The target is an HPt domain-containing protein from Kordiimonas sediminis, and the sequence used here may be one domain of it. The site is a helical surface that combines nonpolar side chains with acidic and other polar ones, and the binder is a nanobody (VHH). All structures and binding effects described here are computed rather than measured.

Target sequence: MLDLRQSATVQQLISDVGEDAFLMLSEALIAEIQNAQQSLPRYLADKDWHMLEVDAHAMKSAARSFGAEALADACLDLEKYGQSSGTDGDAKAILNTFDTAAVETLNAIKKL

Starting binder sequence: EVQLVESGGGLVQAGGSLRLSCVASGITYRLYFMAWYRQPPGNERDWVATILGVTKTYADSVKGRFTVSRDNAKNTLYLQMNSLEPEDTATYYCWDVSTRIWGQGTLVTVSS

Modelled complex:
């Protein structure tokens, strides 16, 4: 089971900002993941490659900061798909992997 | 290649105000998860403030006096510092939390 508190990156973040701030930031991450679950598939469907790249990159960055590496890897694939203007990868497979990782990450955050 | 450059430091009297800027260059994405740190002379770097999406958090020592903000159109992170005190004297660094890239620092000296 994914345990975000086992991440060295998360441990350093907690050390730097304190437990209360960390929990507030984790709640912000829930909102950002839920928004990405709607926006990234929409950008892909609309072939808005610029916004797909930009917002996938942002979600990748936030996910890594919270030790959510599967979500970060899925966002990297979405970012690359946008960078290639829809030619680097299988859109359906990438979106399925992203949604699975997003749900797993949301569940892990709720157990904090 | 991403680079972060701080500016706006200088000498200011106690009680004064100063606005620091951190400009990111070489990026194609939003400054989403960013922080300010400071290093007082002869001491370790201390966390000052963090911004993730719309959520801002602050160290207790600066709460109510400092405000972090971001202008993604200009790829710039700001730190507004009010009611400055001699203990705020430090080199201030911006930090991209996700990429772990640090800026070069800008020196703030607060005289009594």
């Amino acid at each position: 089971m994914l345990d975000l508190r086992q991440s060295a990156t998360v441990q350093q973040l907690i050390s730097d900002v304190g437990e209360d701030a960390f929990l507030m930031l984790s709640e912000a991450l829930i909102a950002e993941i839920q928004n990405a679950q709607q926006s990234l598939p929409r950008y892909l469907a609309d072939k808005d490659w610029h916004m797909l790249e930009v917002d996938a990159h942002a979600m990748k960055s936030a996910a890594r900061s919270f030790g959510a590496e599967a979500l970060a890897d899925a966002c990297l694939d979405l970012e690359k798909y946008g960078q290639s203007s829809g030619t680097d990868g299988d859109a359906k497979a990438i979106l399925n992997t992203f949604d699975t990782a997003a749900v797993e990450t949301l569940n892990a955050i709720k157990k904090l | 290649e991403v680079q972060l450059v701080e500016s706006g430091g200088g000498l200011v009297q106690a009680g004064g105000s100063l606005r620091l800027s951190c400009v990111a260059s070489g990026i194609t994405y939003r400054l989403y998860f960013m922080a300010w740190y400071r290093q007082p002379p002869g001491n370790e770097r201390d966390w000052v403030a963090t911004i993730l999406g719309v959520t801002k958090t602050y160290a207790d020592s600066v709460k109510g006096r400092f405000t972090v903000s971001r202008d993604n159109a200009k790829n710039t992170l700001y730190l507004q510092m009010n009611s400055l005190e001699p203990e705020d004297t430090a080199t201030y660094y911006c930090w991209d939390v996700s990429t772990r890239i640090w800026g070069q620092g800008t020196l703030v000296t607060v005289s009594s």

Residues are numbered sequentially along each chain, without an antibody numbering scheme. In the starting binder's CDR1, Y29 lies against target H57, and R30 contacts target V54 and forms a salt bridge with D55. Binder Y32 hydrogen-bonds to target E32 and covers A58 and A62, while binder F33 meets target L13, S65 and F66. In CDR2, T50 contacts target L25, L52 contacts target L25 and F66, T55 rests on target A28, and T57 on target M24. CDR3 reaches target S61 and S65 through S98. From the framework, Y37 hydrogen-bonds to target D16, and W47 lies against target D16 and V17. Each trial modifies, and is compared with, the best design so far, called the template.

Trial 1 introduces S98K in CDR3. Following this mutation, predicted binding to the target is reduced. The serine hydrogen-bonds to target S65 and the backbone of S61, whereas the lysine variant cannot be placed reliably on the target. A long, charged side chain probably fits poorly this close to the helix. The starting design remains the template.

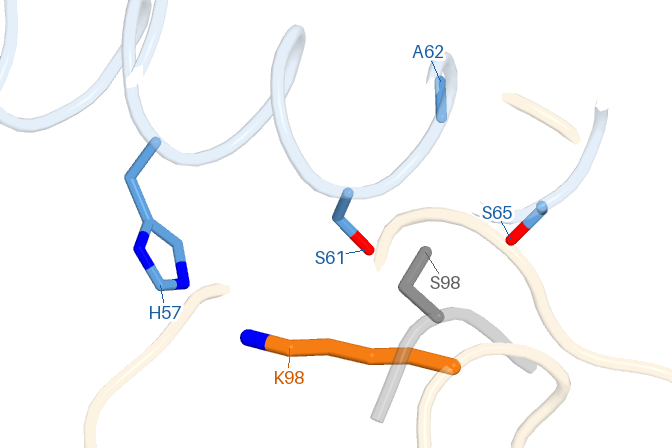
Binder S98K beside target H57, S61, A62 and S65, with the old side chain in gray, the new one in orange and target residues in blue. These views use one predicted model apiece and draw its polar contacts as dashes; a bond that most other predictions lack is treated as absent in the text.

In trial 2, the computed verdict on R30G in CDR1 is essentially unchanged binding. Glycine gives up both the salt bridge to target D55 and the contact with V54. The ion pair appears to contribute little net stability, as is common when charged groups can be solvated by water instead. The template is retained.

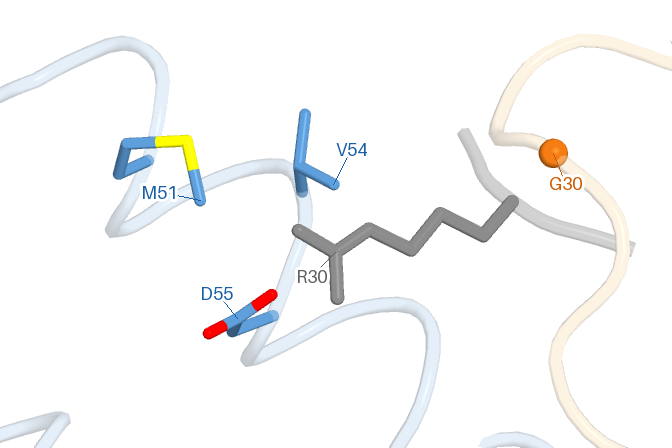
Binder R30G beside target M51, V54 and D55.

Trial 3 combines R30Y with T57L in CDR2. When introduced into this binder, the pair has no appreciable effect on predicted binding. Tyrosine replaces the salt bridge with a hydrogen bond to target D55 and lies against V54 and A58. Leucine extends the threonine's contact with target M24 to A21 and L25. The broader contacts bring no net benefit, and neither mutation is kept.

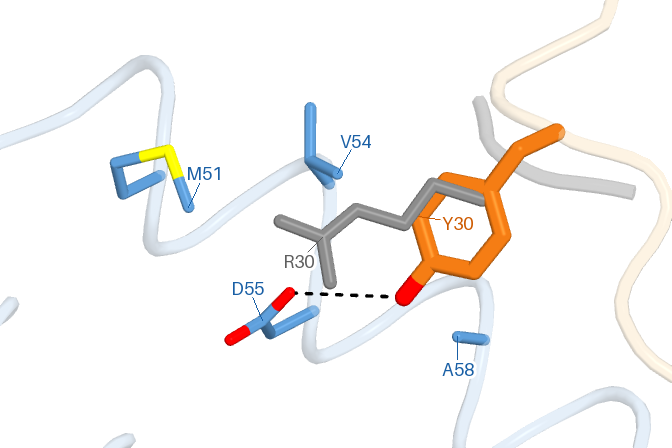
Binder R30Y with target M51, V54, D55 and A58.

With R30V and T57S in trial 4, the binder is expected to bind about as tightly as the template. Valine loses the salt bridge and only grazes target V54, and serine makes marginal contact with target M24 and L25. Elsewhere, binder Y37 gains a hydrogen bond to the backbone of target D16, which may offset the lighter contacts. The template stays the same.

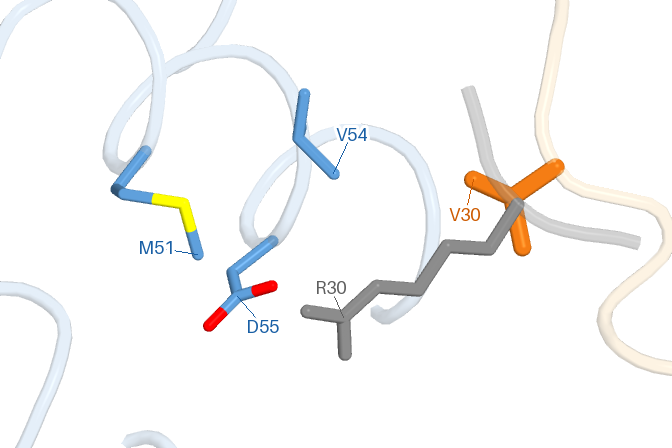
Binder R30V with target M51, V54 and D55.

In trial 5, the variant carrying T55I in CDR2 and V97G in CDR3 shows a predicted affinity loss. In the template, T55 rests on target A28 and V97 brushes target S65. The variant has no dependable modelled placement, so its contacts cannot explain the result. Added bulk at position 55 or a more flexible CDR3 could be responsible, and both mutations are dropped.

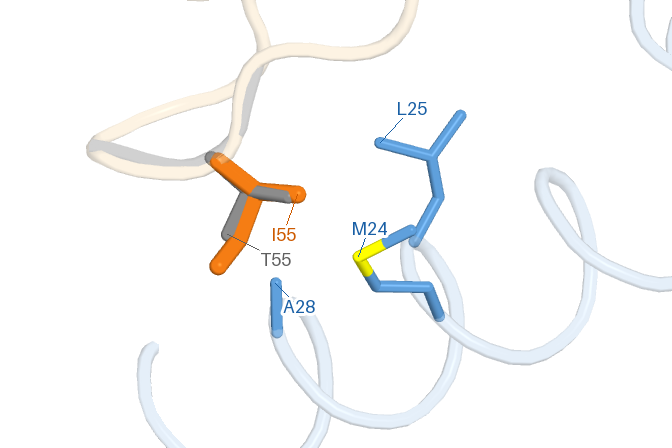
Binder T55I near target M24, L25 and A28, with the variant laid onto the template's pose.

Trial 6 pairs F33K in CDR1 with R100F in CDR3. Following these mutations, predicted binding is greatly reduced. The template's F33 sits against target L13, S65 and F66, while its R100 only skims target T9 and Q12. The variant's position on the target is uncertain. Placing a charge among the largely nonpolar neighbours of the phenyl ring is a plausible cause, although this trial cannot separate the two mutations. Neither is kept.

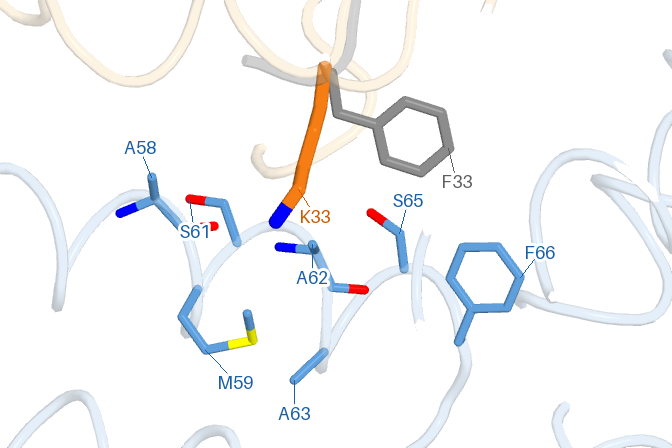
Binder F33K near target A62, S65 and F66, with the variant superimposed on the template's pose.

In trial 7, the computed verdict on F33R alone is greatly reduced binding. The aromatic ring that met target L13, S65 and F66 is gone, and again no reliable bound arrangement emerges. Here the loss belongs to position 33, which suggests that this spot needs a hydrophobic side chain and tolerates a positive charge poorly. The starting design is still the template.

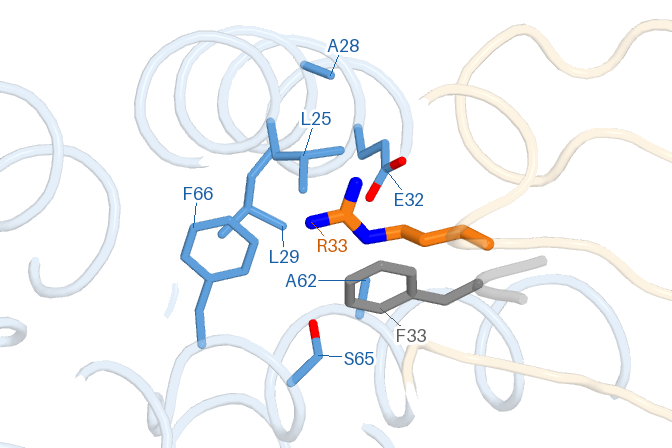
Binder F33R with target L25, L29, E32, A62, S65 and F66.

Trial 8 tests T57V. When introduced into this binder, it greatly improves predicted binding to the target. Threonine contacts target M24, whereas valine contacts A21, M24 and L25. Valine keeps the branched shape of threonine but replaces its hydroxyl with a methyl group, which probably suits this nonpolar patch. Leucine reaches the same residues in trial 3 without a gain, so side-chain shape may matter as well, though R30Y complicates that comparison. The T57V design becomes the template.

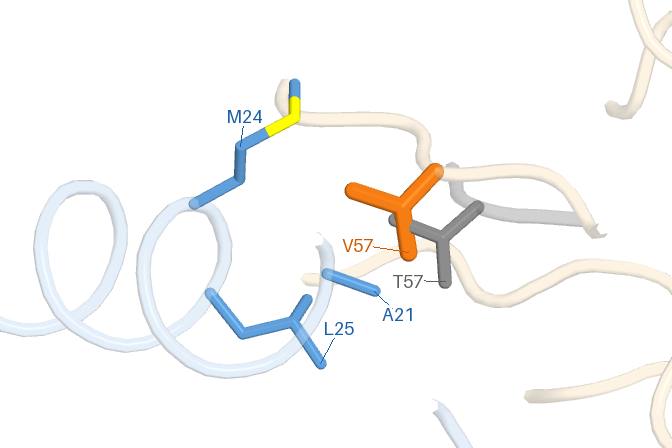
Binder T57V with target A21, M24 and L25.

With R30G, made on the new template in trial 9, the binder is expected to bind about as tightly as before. The salt bridge to target D55 disappears, while binder Y29 gains a hydrogen bond and packing contact with target E53. This may provide some compensation, and the result agrees with trial 2 in suggesting that the arginine is dispensable. The mutation is not carried forward.

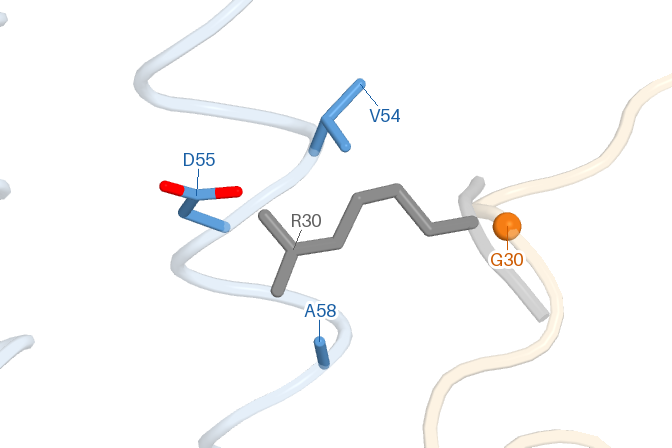
Binder R30G with target V54, D55 and A58.

In trial 10, the variant with Y29S in CDR1 and T55F in CDR2 shows a predicted affinity loss. Serine gives up the tyrosine's contact with target H57. Phenylalanine reaches beyond target A28 to A31 and E32, while binder F33 loses a contact with target A62 that it makes in the current template. The larger ring may shift the binder on the helices, but neither mutation is isolated here. Both are discarded.

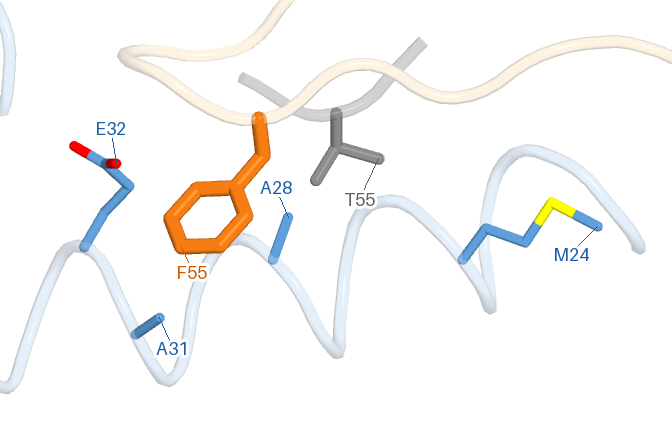
Binder T55F with target M24, A28, A31 and E32.

Following Y29G in trial 11, predicted binding is essentially unaltered. Removing the aromatic side chain abolishes the contact with target H57, and glycine makes no lasting contact in its place. The ring therefore seems to add little to the interface. The template is unchanged.

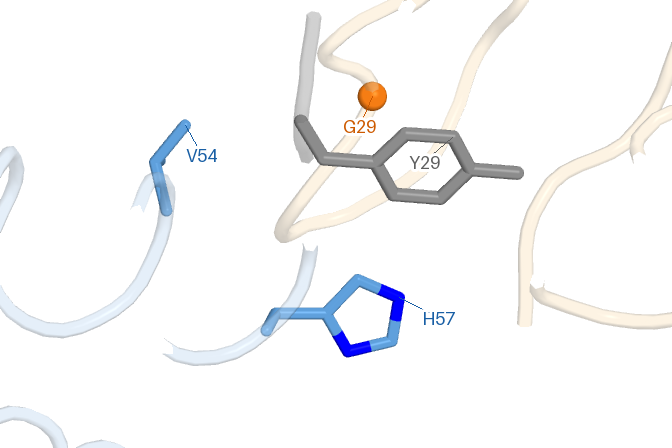
Binder Y29G with target V54 and H57.

In trial 12, the computed verdict on Y29T is roughly unchanged binding. Threonine also fails to maintain the contact with target H57, and it is not adopted. Since two small replacements are tolerated at binder position 29, T55F is the likelier source of the loss in trial 10.

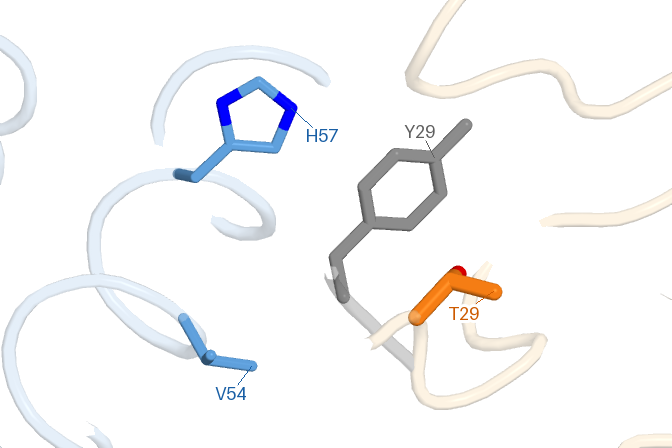
Binder Y29T with target V54 and H57.

Trial 13 combines T28P in CDR1 with S98D in CDR3. When introduced together, they have little effect on predicted binding. Proline exchanges a glancing contact with target V54 for one with H50. Aspartate keeps the serine's contact with target S61 and adds a hydrogen bond to it, while binder F33 loses contact with target A62. These changes may be minor or may cancel, and neither mutation is kept.

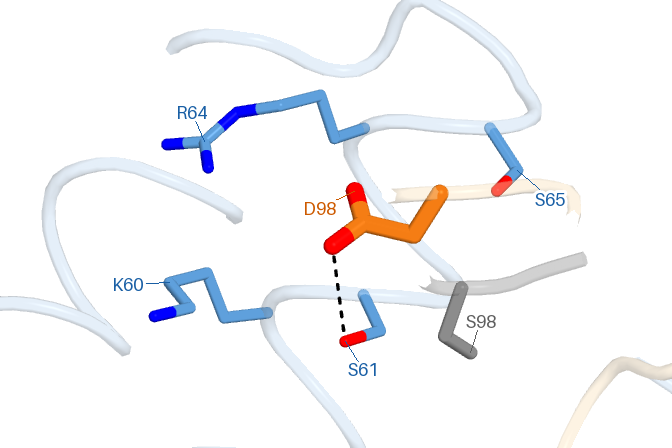
Binder S98D with target K60, S61, R64 and S65.

With T55I alone in trial 14, the binder is expected to bind less tightly. Isoleucine rests on target A28 just as threonine does, so the contacts do not explain the difference. Together with trials 5 and 10, the result suggests that larger, more hydrophobic side chains are unfavorable at binder position 55. The template keeps its threonine.

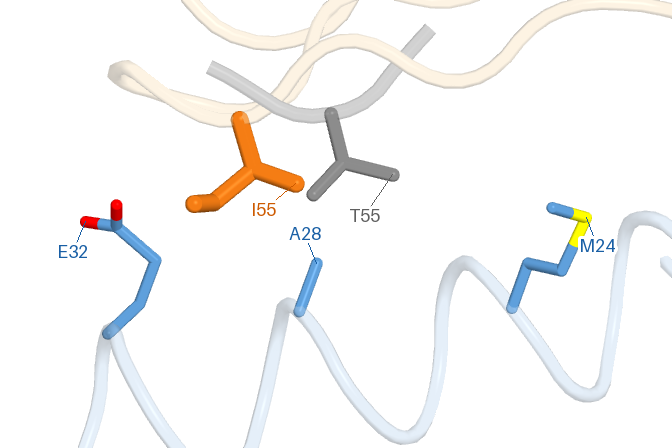
Binder T55I with target M24, A28 and E32.

In trial 15, the variant with S98G and T99K, both in CDR3, shows a predicted affinity gain. Where serine sits against target S61, glycine only brushes S61 and S65. The threonine at position 99 has no persistent target contact, but lysine lies along target H57 and hydrogen-bonds to it. Its length probably supplies the reach, and glycine may let the loop adjust, although neither mutation is tested alone. Both join T57V in the template.

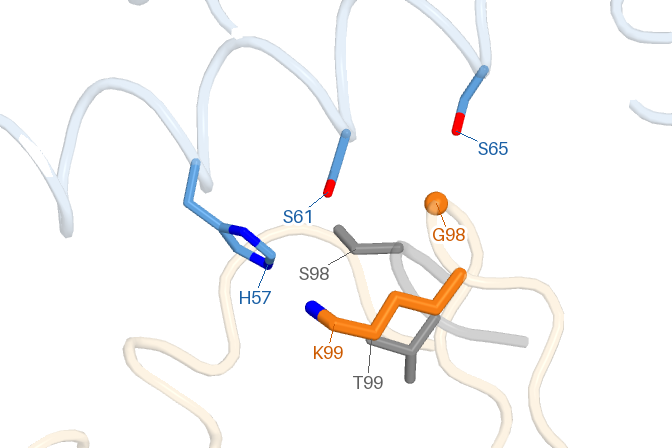
Binder S98G and T99K with target H57, S61 and S65.

Trial 16 introduces R30G and G98P. Following these mutations, predicted binding is reduced. Glycine at position 30 loses the contact with target V54 and the salt bridge to D55. Proline sits more firmly against target S61 than the glycine it replaces, but binder K99 loses its hydrogen bond to target H57. Because R30G is neutral on earlier templates, the likelier cause is that proline restricts the CDR3 backbone and displaces the lysine. Neither mutation is kept.

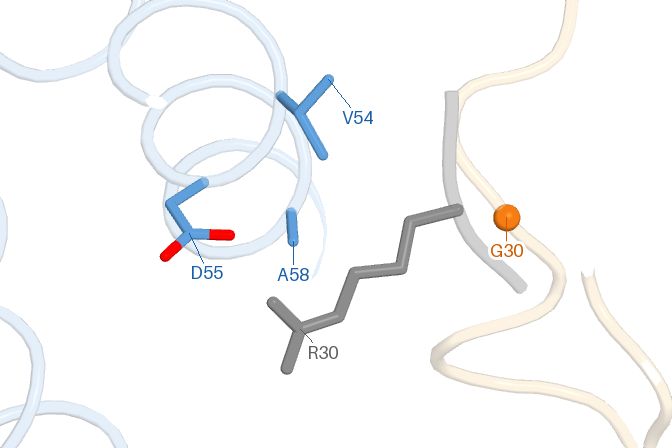
Binder R30G beside target V54, D55 and A58.

The best design overall carries T57V, S98G and T99K. It is predicted to bind far better than the starting design, and its interface is modelled with confidence.

Final binder sequence: EVQLVESGGGLVQAGGSLRLSCVASGITYRLYFMAWYRQPPGNERDWVATILGVTKVYADSVKGRFTVSRDNAKNTLYLQMNSLEPEDTATYYCWDVGKRIWGQGTLVTVSS

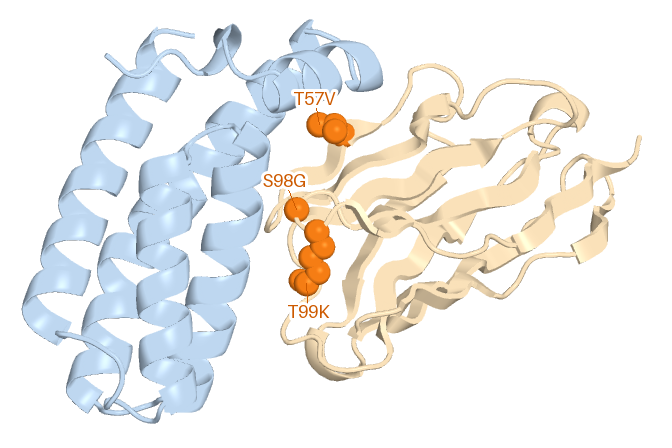
The final complex, with the target in pale blue, the binder in pale orange and the side chains that differ from the start as orange spheres.

Against this target, the predictions favor a hydrophobic core built from CDR1 and CDR2. Binder position 33 is best left as phenylalanine, against target A62, S65 and F66, and position 57 favors a compact, nonpolar valine against target A21, M24 and L25. Binder T50, L52 and W47 extend this packing, while binder Y32 and Y37 hydrogen-bond to target E32 and D16, respectively; these positions are untested by mutation. In CDR3, the favored combination is glycine at position 98 with a lysine at 99 that reaches target H57, and binder R100 hydrogen-bonds to target T9 in that design.

The predictions disfavor a positive charge at binder position 33, bulky hydrophobic replacements for T55, and lysine or probably proline at position 98. Binder positions 29 and 30 tolerate several substitutions despite their aromatic contact and salt bridge. Additional contacts alone do not assure tighter predicted binding, which appears to depend on matching the size and polarity of each side chain to the helical surface it faces.